Target, a bacterial glycosyltransferase (possibly one domain of it): MAVAFENTAGLPTVYNRIIDAAPPGALLVFVHDDVWLDDYFFAQRIAEGLAQYDAIGVAGNRRRVPGQPGWAFVDAKFSWDERANLSGSVGHGKTPFGAVSHFGPAPADCELLDGVLLAARADALRQSGVRFDERFAFHFYDLDFCRSLRQQGLRIGTWPLAVTHQSGGAFGTPAWQQAHRSYQDKWPD
Starting binder, an 89-residue minibinder: MSLTLAEVLLIKKSDPPRPGETLLEYAARILRERASGDLDLFEAHAVLPEPPDGEPERDERGRYIVAVELRPASPDYEVLVDPRRRPAS

The two are predicted to dock like this:
Amino acid sequence: MAVAFENTAGLPTVYNRIIDAAPPGALLVFVHDDVWLDDYFFAQRIAEGLAQYDAIGVAGNRRRVPGQPGWAFVDAKFSWDERANLSGSVGHGKTPFGAVSHFGPAPADCELLDGVLLAARADALRQSGVRFDERFAFHFYDLDFCRSLRQQGLRIGTWPLAVTHQSGGAFGTPAWQQAHRSYQDKWPD
Amino acid sequence: MSLTLAEVLLIKKSDPPRPGETLLEYAARILRERASGDLDLFEAHAVLPEPPDGEPERDERGRYIVAVELRPASPDYEVLVDPRRRPAS
Repeated sequence: MAVAFENTAGLPTVYNRIIDAAPPGALLVFVHDDVWLDDYFFAQRIAEGLAQYDAIGVAGNRRRVPGQPGWAFVDAKFSWDERANLSGSVGHGKTPFGAVSHFGPAPADCELLDGVLLAARADALRQSGVRFDERFAFHFYDLDFCRSLRQQGLRIGTWPLAVTHQSGGAFGTPAWQQAHRSYQDKWPD
Repeated sequence: MSLTLAEVLLIKKSDPPRPGETLLEYAARILRERASGDLDLFEAHAVLPEPPDGEPERDERGRYIVAVELRPASPDYEVLVDPRRRPAS
């Protein structure tokens, strides 16, 4: 349990300290330690995306469904949402430039973003008061962050960025189930 | 106004800091190993947040958790993080 669960980005406490400590005008990138930054124009594309959105990710959903078990799934059976609702692309593999899963066109306005990479303007987070909720240490921190951003009227979306992620998701564990219940309690709609 | 990229890194068991390597030097080296593009035009300026007592906070698995502030290595590269300075097409 702990080993597989701890391979996710369970760092909200540190992420919040980074938000608070960042210099004025900082562009923040929260990325898993098992992600290769494949994009040759990474810094430029982050800056371009954060000129259009208050926060961006590399994959996401243009909508959300109450009680969904993740950004891409719509029911307790982990059924994928329709491709028309999905956006972005992520490489997968143990080396850079892995095999790409294409979810849909990017950029796109989104309700939810995958936590594999999230970027935001530090000043937008500080001015709005949005932080990661530390109760979501491993699972649902990304969904909660997106819900918090949109609740404050901030715009979020996908941006075209090339990355390769080594790990797959883990669902249905007791830790996952507890986080899912906490998420539904905070966000009943 | 400066623009800063920050990344959260974990200390790797398989590639730990070298003797005499500072945490900032380590974070920059590990980031460069993961990046393939224009981050080469940035230099590591600081670890965020600055660790108390010089030791970075560890997660519950004993891994160091750090972020690195990157700044353009030259004023000529500031356009990479400020799209308002780019010419209109």

The site on the target centers on the strand Leu27 to Val31. Two helices flank it, one offering Tyr15, Arg17 and Ile18, the other Ala43, Gln44 and Ala47. Loops add Pro23, Ala26, Asp33, Tyr40 and Phe138. The surface is mostly hydrophobic, with acidic residues at Asp33, Asp38 and Asp39. In the starting design, binder strand 1 paired with the central strand through backbone hydrogen bonds from Thr4 and Ala6, the loop residue Asp38 bonded to the backbone of target residues 42 to 44, and Glu57 formed a salt bridge with Arg17.

Everything here, structures and outcomes alike, was computed; no binding was measured. Each mutant was compared with the running best and replaced it only if predicted to be better.

## Trial 1: Leu31Val + Leu48Thr

Swapping in Leu31Val + Leu48Thr was predicted to leave a weaker binder of the target. Leu31, on binder helix 1, had only grazed the target's Leu37, and Val31 lost even that. Leu48, in a loop, had lightly touched Ile18, Ala21 and Pro23; Thr48 reached only Ala21. Threonine's smaller, more polar side chain probably suited this patch less well, though the pose also shifted.

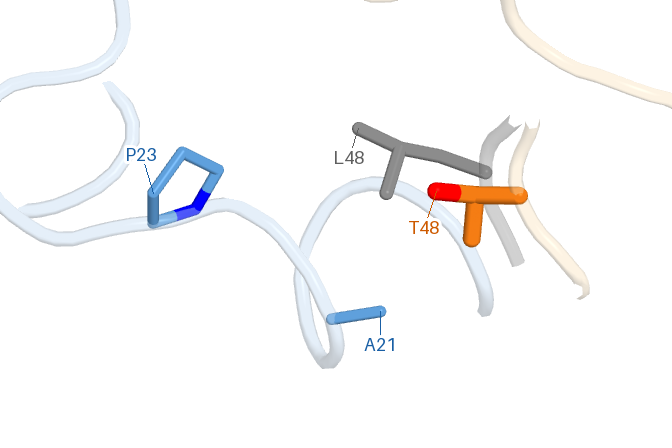
Close-up of Leu48Thr near the target's Ala21 and Pro23, with the old side chain gray, the new one orange and target residues blue. Each close-up shows one of several predicted models, with close polar atoms joined by dashes; some don't hold up in repeat predictions, and the text doesn't count them.

## Trial 2: Glu33Tyr + Glu60Trp

The Glu33Tyr + Glu60Trp change seemed to hurt badly, by prediction. On the binder, helix residue Glu33 had brushed the target's Trp36, and loop residue Glu60 had packed against Phe138. The model gave no trustworthy placement for this mutant, so its new contacts cannot be read and the cause stays open.

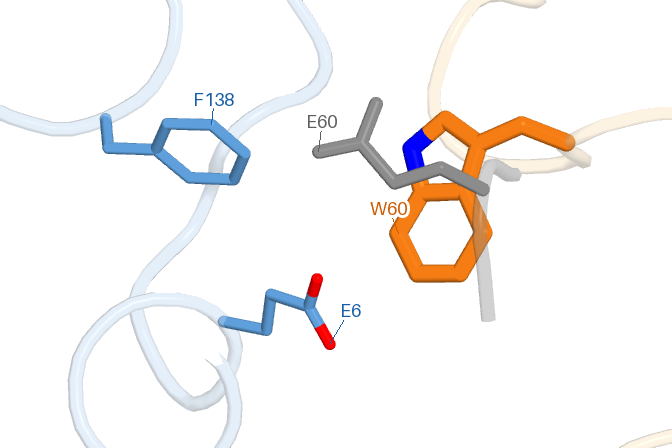
Close-up of Glu60Trp, laid onto the earlier design's pose, with the target's Glu6 and Phe138.

## Trial 3: Thr4Asp + Arg63Tyr

With Thr4Asp + Arg63Tyr on the binder, predicted binding was up versus the running best, and both substitutions were carried forward. In strand 1, Asp4 gave up Thr4's packing on the target's Pro23 but kept Ala26 and the backbone hydrogen bond with Leu27. In a loop, Tyr63 packed on Asp33, which Arg63 had only grazed. The aromatic ring may have suited that spot, but the pose shifted and the two effects were not separated.

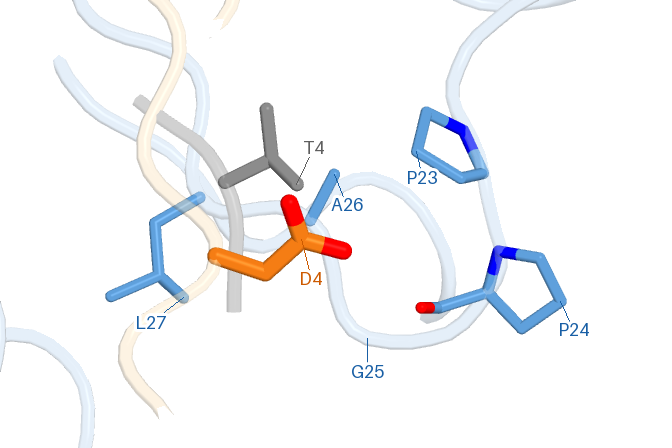
Close-up of Thr4Asp with the target's Pro23, Pro24, Gly25, Ala26 and Leu27.

## Trial 4: Leu48Ile + Glu60Asp

Leu48Ile + Glu60Asp was tried, and modelled binding to the target dropped sharply. Leu48 had packed on the target's Ala21, Ala22 and Pro23; Ile48 merely touched Ile18. Asp60 lost Glu60's light contacts with Gly10 and Ala137, keeping one to Thr8 and adding one to Ala9. Aspartate is shorter than glutamate, which may explain the lost reach. Binder Asp4 also lost its packing on Ala26.

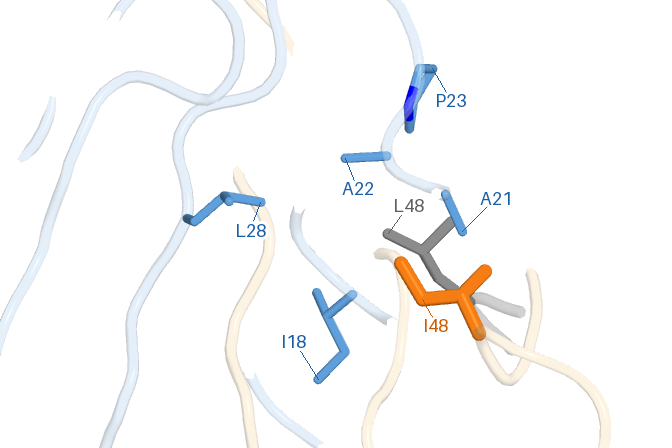
Close-up of Leu48Ile with the target's Ile18, Ala21, Ala22, Pro23 and Leu28.

## Trial 5: Asp4Val + Leu39Arg

Swapping in Asp4Val + Leu39Arg was expected to leave a weaker binder of the target. Val4 regained packing on the target's Pro23 while keeping Ala26 and the backbone bond with Leu27. Leu39, in a loop, had packed on Phe42, whereas Arg39 only skimmed Leu37. A charged side chain is probably a poor substitute for leucine beside Phe42. Binder Lys12 also lost a salt bridge with Asp34.

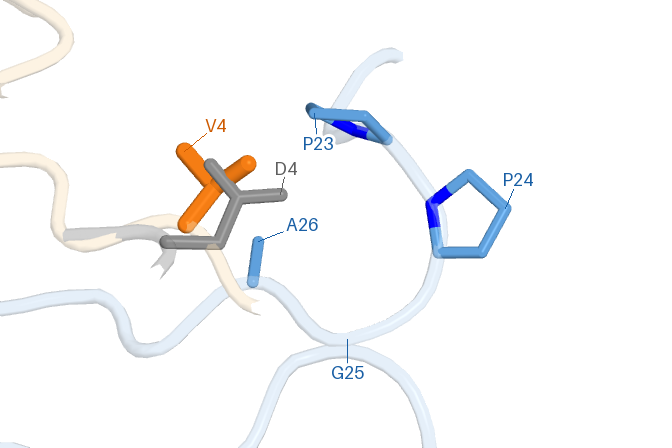
Close-up of Asp4Val with the target's Pro23, Pro24, Gly25 and Ala26.

## Trial 6: Glu60Thr + Val81Asn

The Glu60Thr + Val81Asn change seemed, in the prediction, to hurt a great deal. Both sites are in binder loops. Thr60 gained a backbone hydrogen bond with the target's Ala9 in place of Glu60's light touches on Thr8, Gly10 and Ala137. Val81 had grazed Gln44; Asn81 held no lasting contact. The pose shifted, and strand 1 lost hydrophobic packing from Leu5 on Ala43 and Val8 on Val29, a plausible part of the cost.

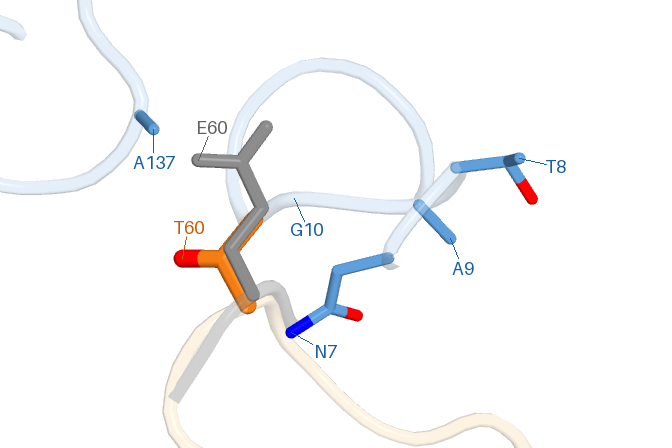
Close-up of Glu60Thr with the target's Asn7, Thr8, Ala9, Gly10 and Ala137.

## Trial 7: Glu55Asp + Arg61Gln

With Glu55Asp + Arg61Gln on the binder, predicted binding was far down versus the running best. Both are loop positions. Residue 55 had no steady contact before or after, and Gln61 still packed on the target's Phe138, as Arg61 had. The contacts therefore do not explain the size of the drop; losing arginine's positive charge is one possibility.

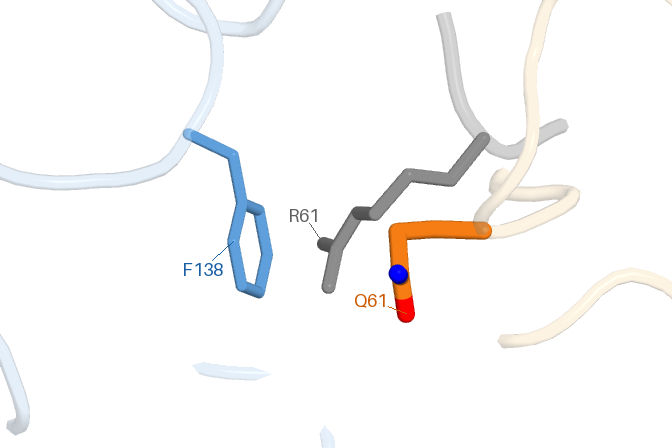
Close-up of Arg61Gln with the target's Phe138.

## Trial 8: Glu7Val + Leu80Pro

Glu7Val + Leu80Pro was tried, and binding to the target rose, per the model; both substitutions were carried forward. Glu7, in strand 1, had packed on the target's Val29 and Phe42, while Val7 only lightly met Val29 and Val31. In a loop, Pro80 packed on Gln44, where Leu80 had made no steady contact. Taking a charge away from those valines may have helped, but the pair was not separated.

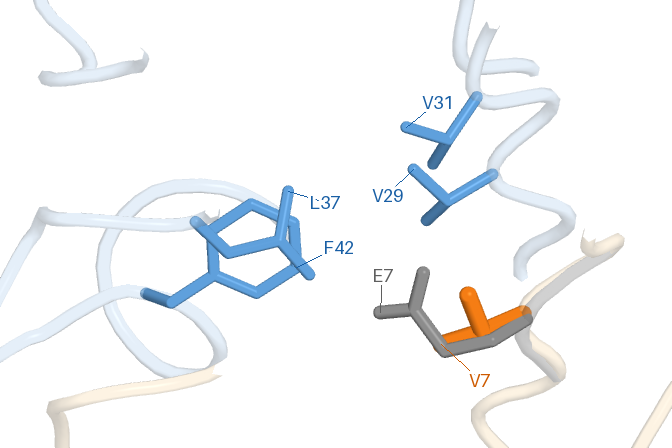
Close-up of Glu7Val with the target's Val29, Val31, Leu37 and Phe42.

## Trial 9: Leu48Met + Arg85Ser

Swapping in Leu48Met + Arg85Ser was predicted to leave an equally good binder of the target, so the running best stood. Met48 still packed on the target's Ala21 and Ala22 but lost Pro23. Arg85, in a loop, had packed on Gln52 and hydrogen-bonded to it through its own backbone; Ser85 made only slight contact. Methionine is hydrophobic and close to leucine in size, which probably made it tolerable.

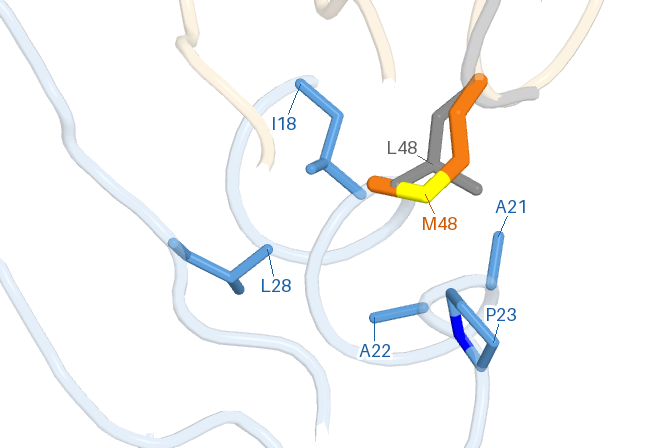
Close-up of Leu48Met with the target's Ile18, Ala21, Ala22, Pro23 and Leu28.

## Trial 10: Gly37Ala + Arg58Tyr

The Gly37Ala + Arg58Tyr change seemed to hurt, according to the model. Both are in binder loops. Ala37 kept Gly37's light contacts with the target's Asp39 and Tyr40 and added others to Leu37 and Phe42. Tyr58 lost Arg58's packing on Thr8. Next door, binder Asp38 lost its backbone bond with Tyr40 and its packing on Phe41, perhaps because alanine is bulkier than glycine.

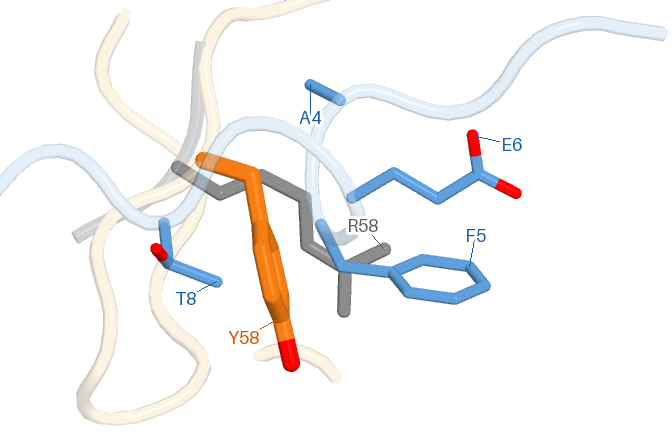
Close-up of Arg58Tyr with the target's Ala4, Phe5, Glu6 and Thr8.

## Trial 11: Val8Glu + Arg61Glu

With Val8Glu + Arg61Glu on the binder, predicted binding was far down versus the running best. Val8, in strand 1, had packed on the target's Tyr15, Ile18, Val29 and Phe30, with backbone bonds to Val29 and Val31. Glu8 lost the packing on Val29, and its side chain, not its backbone, now bonded to Val31. Glu61 lost Phe138. A charge among these hydrophobic residues was probably costly.

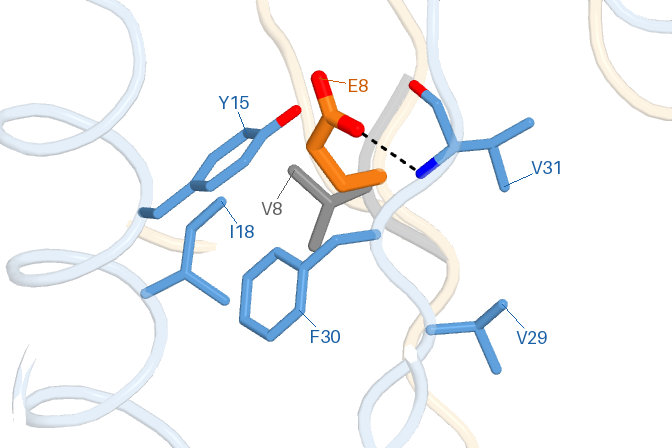
Close-up of Val8Glu with the target's Tyr15, Ile18, Val29, Phe30 and Val31.

## Trial 12: Leu3Val + Arg58Glu

Leu3Val + Arg58Glu was tried, and modelled binding to the target held steady; neither substitution was kept. Val3, in strand 1, packed on the target's Leu27 just as Leu3 had, as one might expect of another hydrophobic side chain. Glu58 replaced Arg58's packing on Thr8 with light touches on Thr8, Ala9 and Val14.

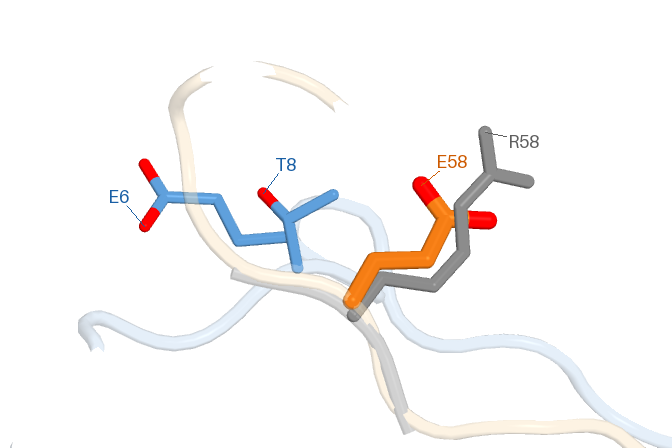
Close-up of Arg58Glu with the target's Glu6 and Thr8.

## Trial 13: Asp4Phe + Val8Tyr

Swapping in Asp4Phe + Val8Tyr was predicted to leave a far weaker binder of the target. Phe4 added packing on the target's Pro23 and kept Asp4's contacts with Ala26 and Leu27. Tyr8 gained Leu11 and Val14, but lost its packing on Val29 and Phe30 and its backbone bond with Val31. Tyrosine is probably too bulky for valine's place in the strand.

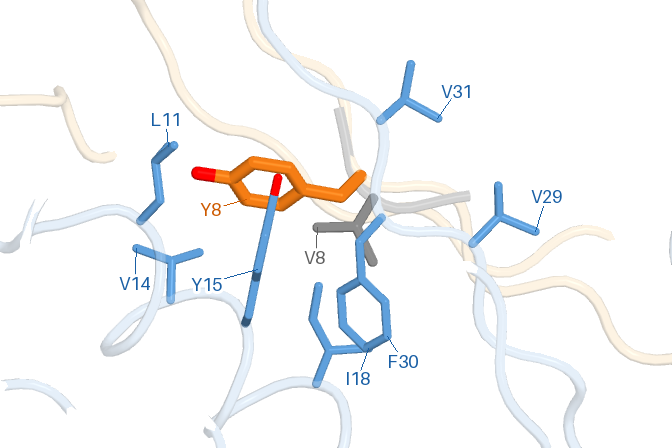
Close-up of Val8Tyr with the target's Leu11, Val14, Tyr15, Ile18, Val29, Phe30 and Val31.

## Trial 14: Phe42Leu + Leu48Tyr

The Phe42Leu + Leu48Tyr change seemed to hurt, by prediction. Binder Phe42, in strand 2, had packed on the target's Ala43; the smaller Leu42 only brushed it. Tyr48 kept Ala21, Ala22 and Pro23 and added Ile18 and Leu28. That wider contact brought no predicted gain, and binder Pro49 and Pro80 lost their packing on Ala21 and Gln44.

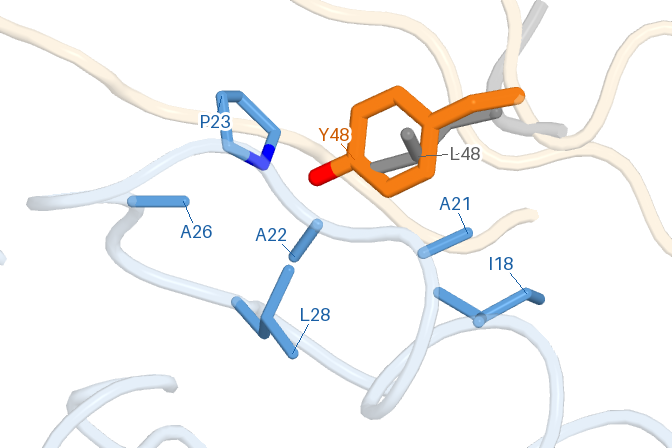
Close-up of Leu48Tyr with the target's Ile18, Ala21, Ala22, Pro23, Ala26 and Leu28.

## Trial 15: Leu31Tyr + Glu60Pro

With Leu31Tyr + Glu60Pro on the binder, predicted binding was down versus the running best. Tyr31 grazed the target's Leu37 much as Leu31 had. Pro60 exchanged Glu60's packing on Ala137 for Ala9 and Gly10, perhaps because proline lacks glutamate's length. Binder Asp38 also lost its backbone bond with Tyr40, a change the substitutions do not obviously explain.

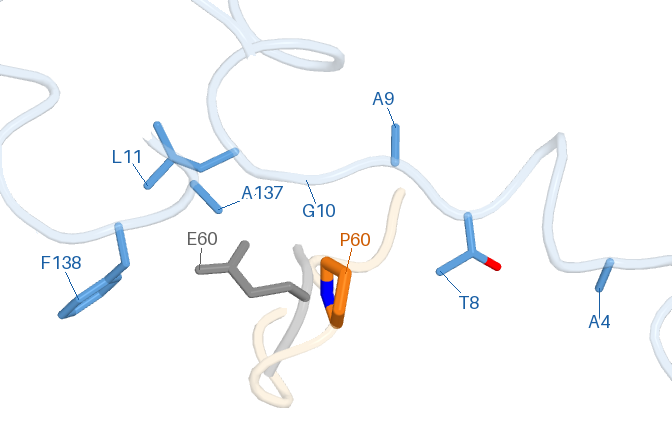
Close-up of Glu60Pro with the target's Ala4, Thr8, Ala9, Gly10, Leu11, Ala137 and Phe138.

## Trial 16: Val8Thr + Arg34Pro

Val8Thr + Arg34Pro was tried, and binding to the target dropped steeply, per the model. Thr8 kept most of Val8's packing but lost Val29, and its side chain bonded to the backbone of Val29 and Val31. Arg34, on helix 1, had shared a backbone bond with Leu37; Pro34 lost it and packed on Pro96 and Phe97 instead. Proline's limited capacity for backbone hydrogen bonding probably contributed.

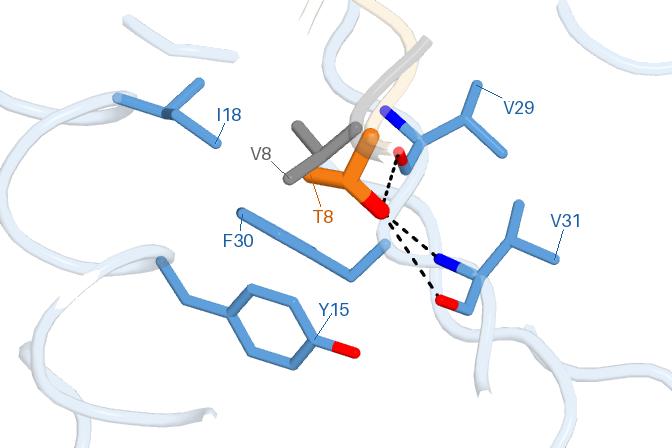
Close-up of Val8Thr with the target's Tyr15, Ile18, Val29, Phe30 and Val31.

## Trial 17: Ala35Tyr + Arg61Val

Swapping in Ala35Tyr + Arg61Val was expected to leave a weaker binder of the target. Both are loop positions. Tyr35 packed on the target's Leu37, as Ala35 had, but neighboring Ser36 lost its backbone bond there. Val61 barely met Phe138, probably because valine is much shorter than arginine. A new hydrogen bond from binder Tyr63 to Asp33 did not make up the difference.

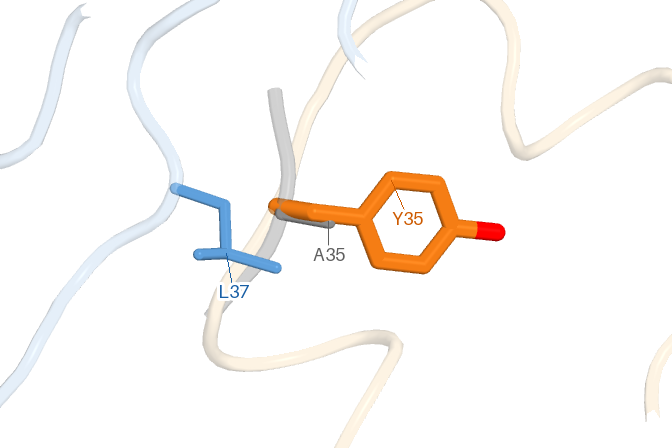
Close-up of Ala35Tyr with the target's Leu37.

## Trial 18: Glu60Gln + Pro80Phe

The Glu60Gln + Pro80Phe change seemed to do nothing, by prediction, and was not adopted. Gln60 packed on the target's Ala137 as Glu60 had; the two are nearly the same size, so the charge may matter little here. Phe80 reduced Pro80's packing on Gln44 to a light touch, with another on Glu48.

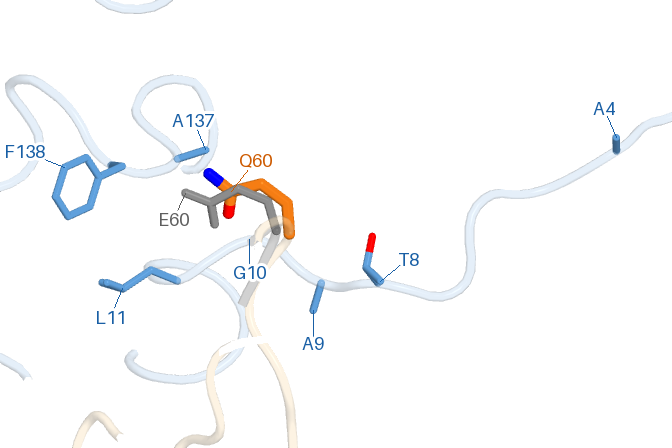
Close-up of Glu60Gln with the target's Ala4, Thr8, Ala9, Gly10, Leu11, Ala137 and Phe138.

## The final design

The overall best carries Thr4Asp, Glu7Val, Arg63Tyr and Leu80Pro. It was predicted to bind far more strongly than the starting design, with a confidently modelled interface.

Final binder: MSLDLAVVLLIKKSDPPRPGETLLEYAARILRERASGDLDLFEAHAVLPEPPDGEPERDERGYYIVAVELRPASPDYEVPVDPRRRPAS

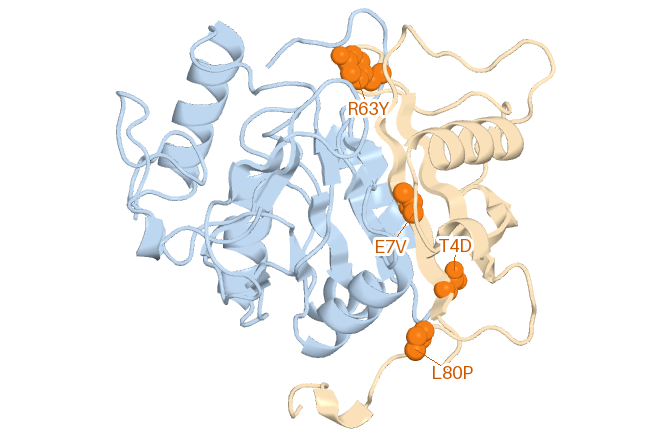
The whole final complex, target pale blue and binder pale orange, with side chains that differ from the start shown as orange spheres.

## What this target wants from a binder

The predictions favor a binder whose first strand pairs with the target's Leu27 to Val31. Position 8 is its core and appears to need a small hydrophobic side chain: glutamate, tyrosine and threonine all came with large predicted losses, though always beside a second substitution. Position 4 did best as aspartate; valine and phenylalanine packed more widely, yet their mutants ranked lower. Valine at 7 arrived with a gain shared with Pro80.

Position 48 favors a flexible hydrophobic side chain against Ala21, Ala22 and Pro23. Leucine served best and methionine was tolerated, while threonine, isoleucine and tyrosine appeared in weaker mutants. Position 60 favors a long polar side chain, glutamate or glutamine; aspartate, threonine, proline and tryptophan all fared worse in their pairs. Arginine looks preferable at 61, by Phe138, and tyrosine is a promising choice at 63, by Asp33.

It also seems wise to keep Leu39 against Phe42, and to avoid proline at 34, where the backbone bonds to Leu37. Position 58 looks more forgiving, since glutamate was tolerated there. Because every mutant carried two substitutions, these are leanings, not isolated effects. Wider contact alone was no guide to a better predicted binder.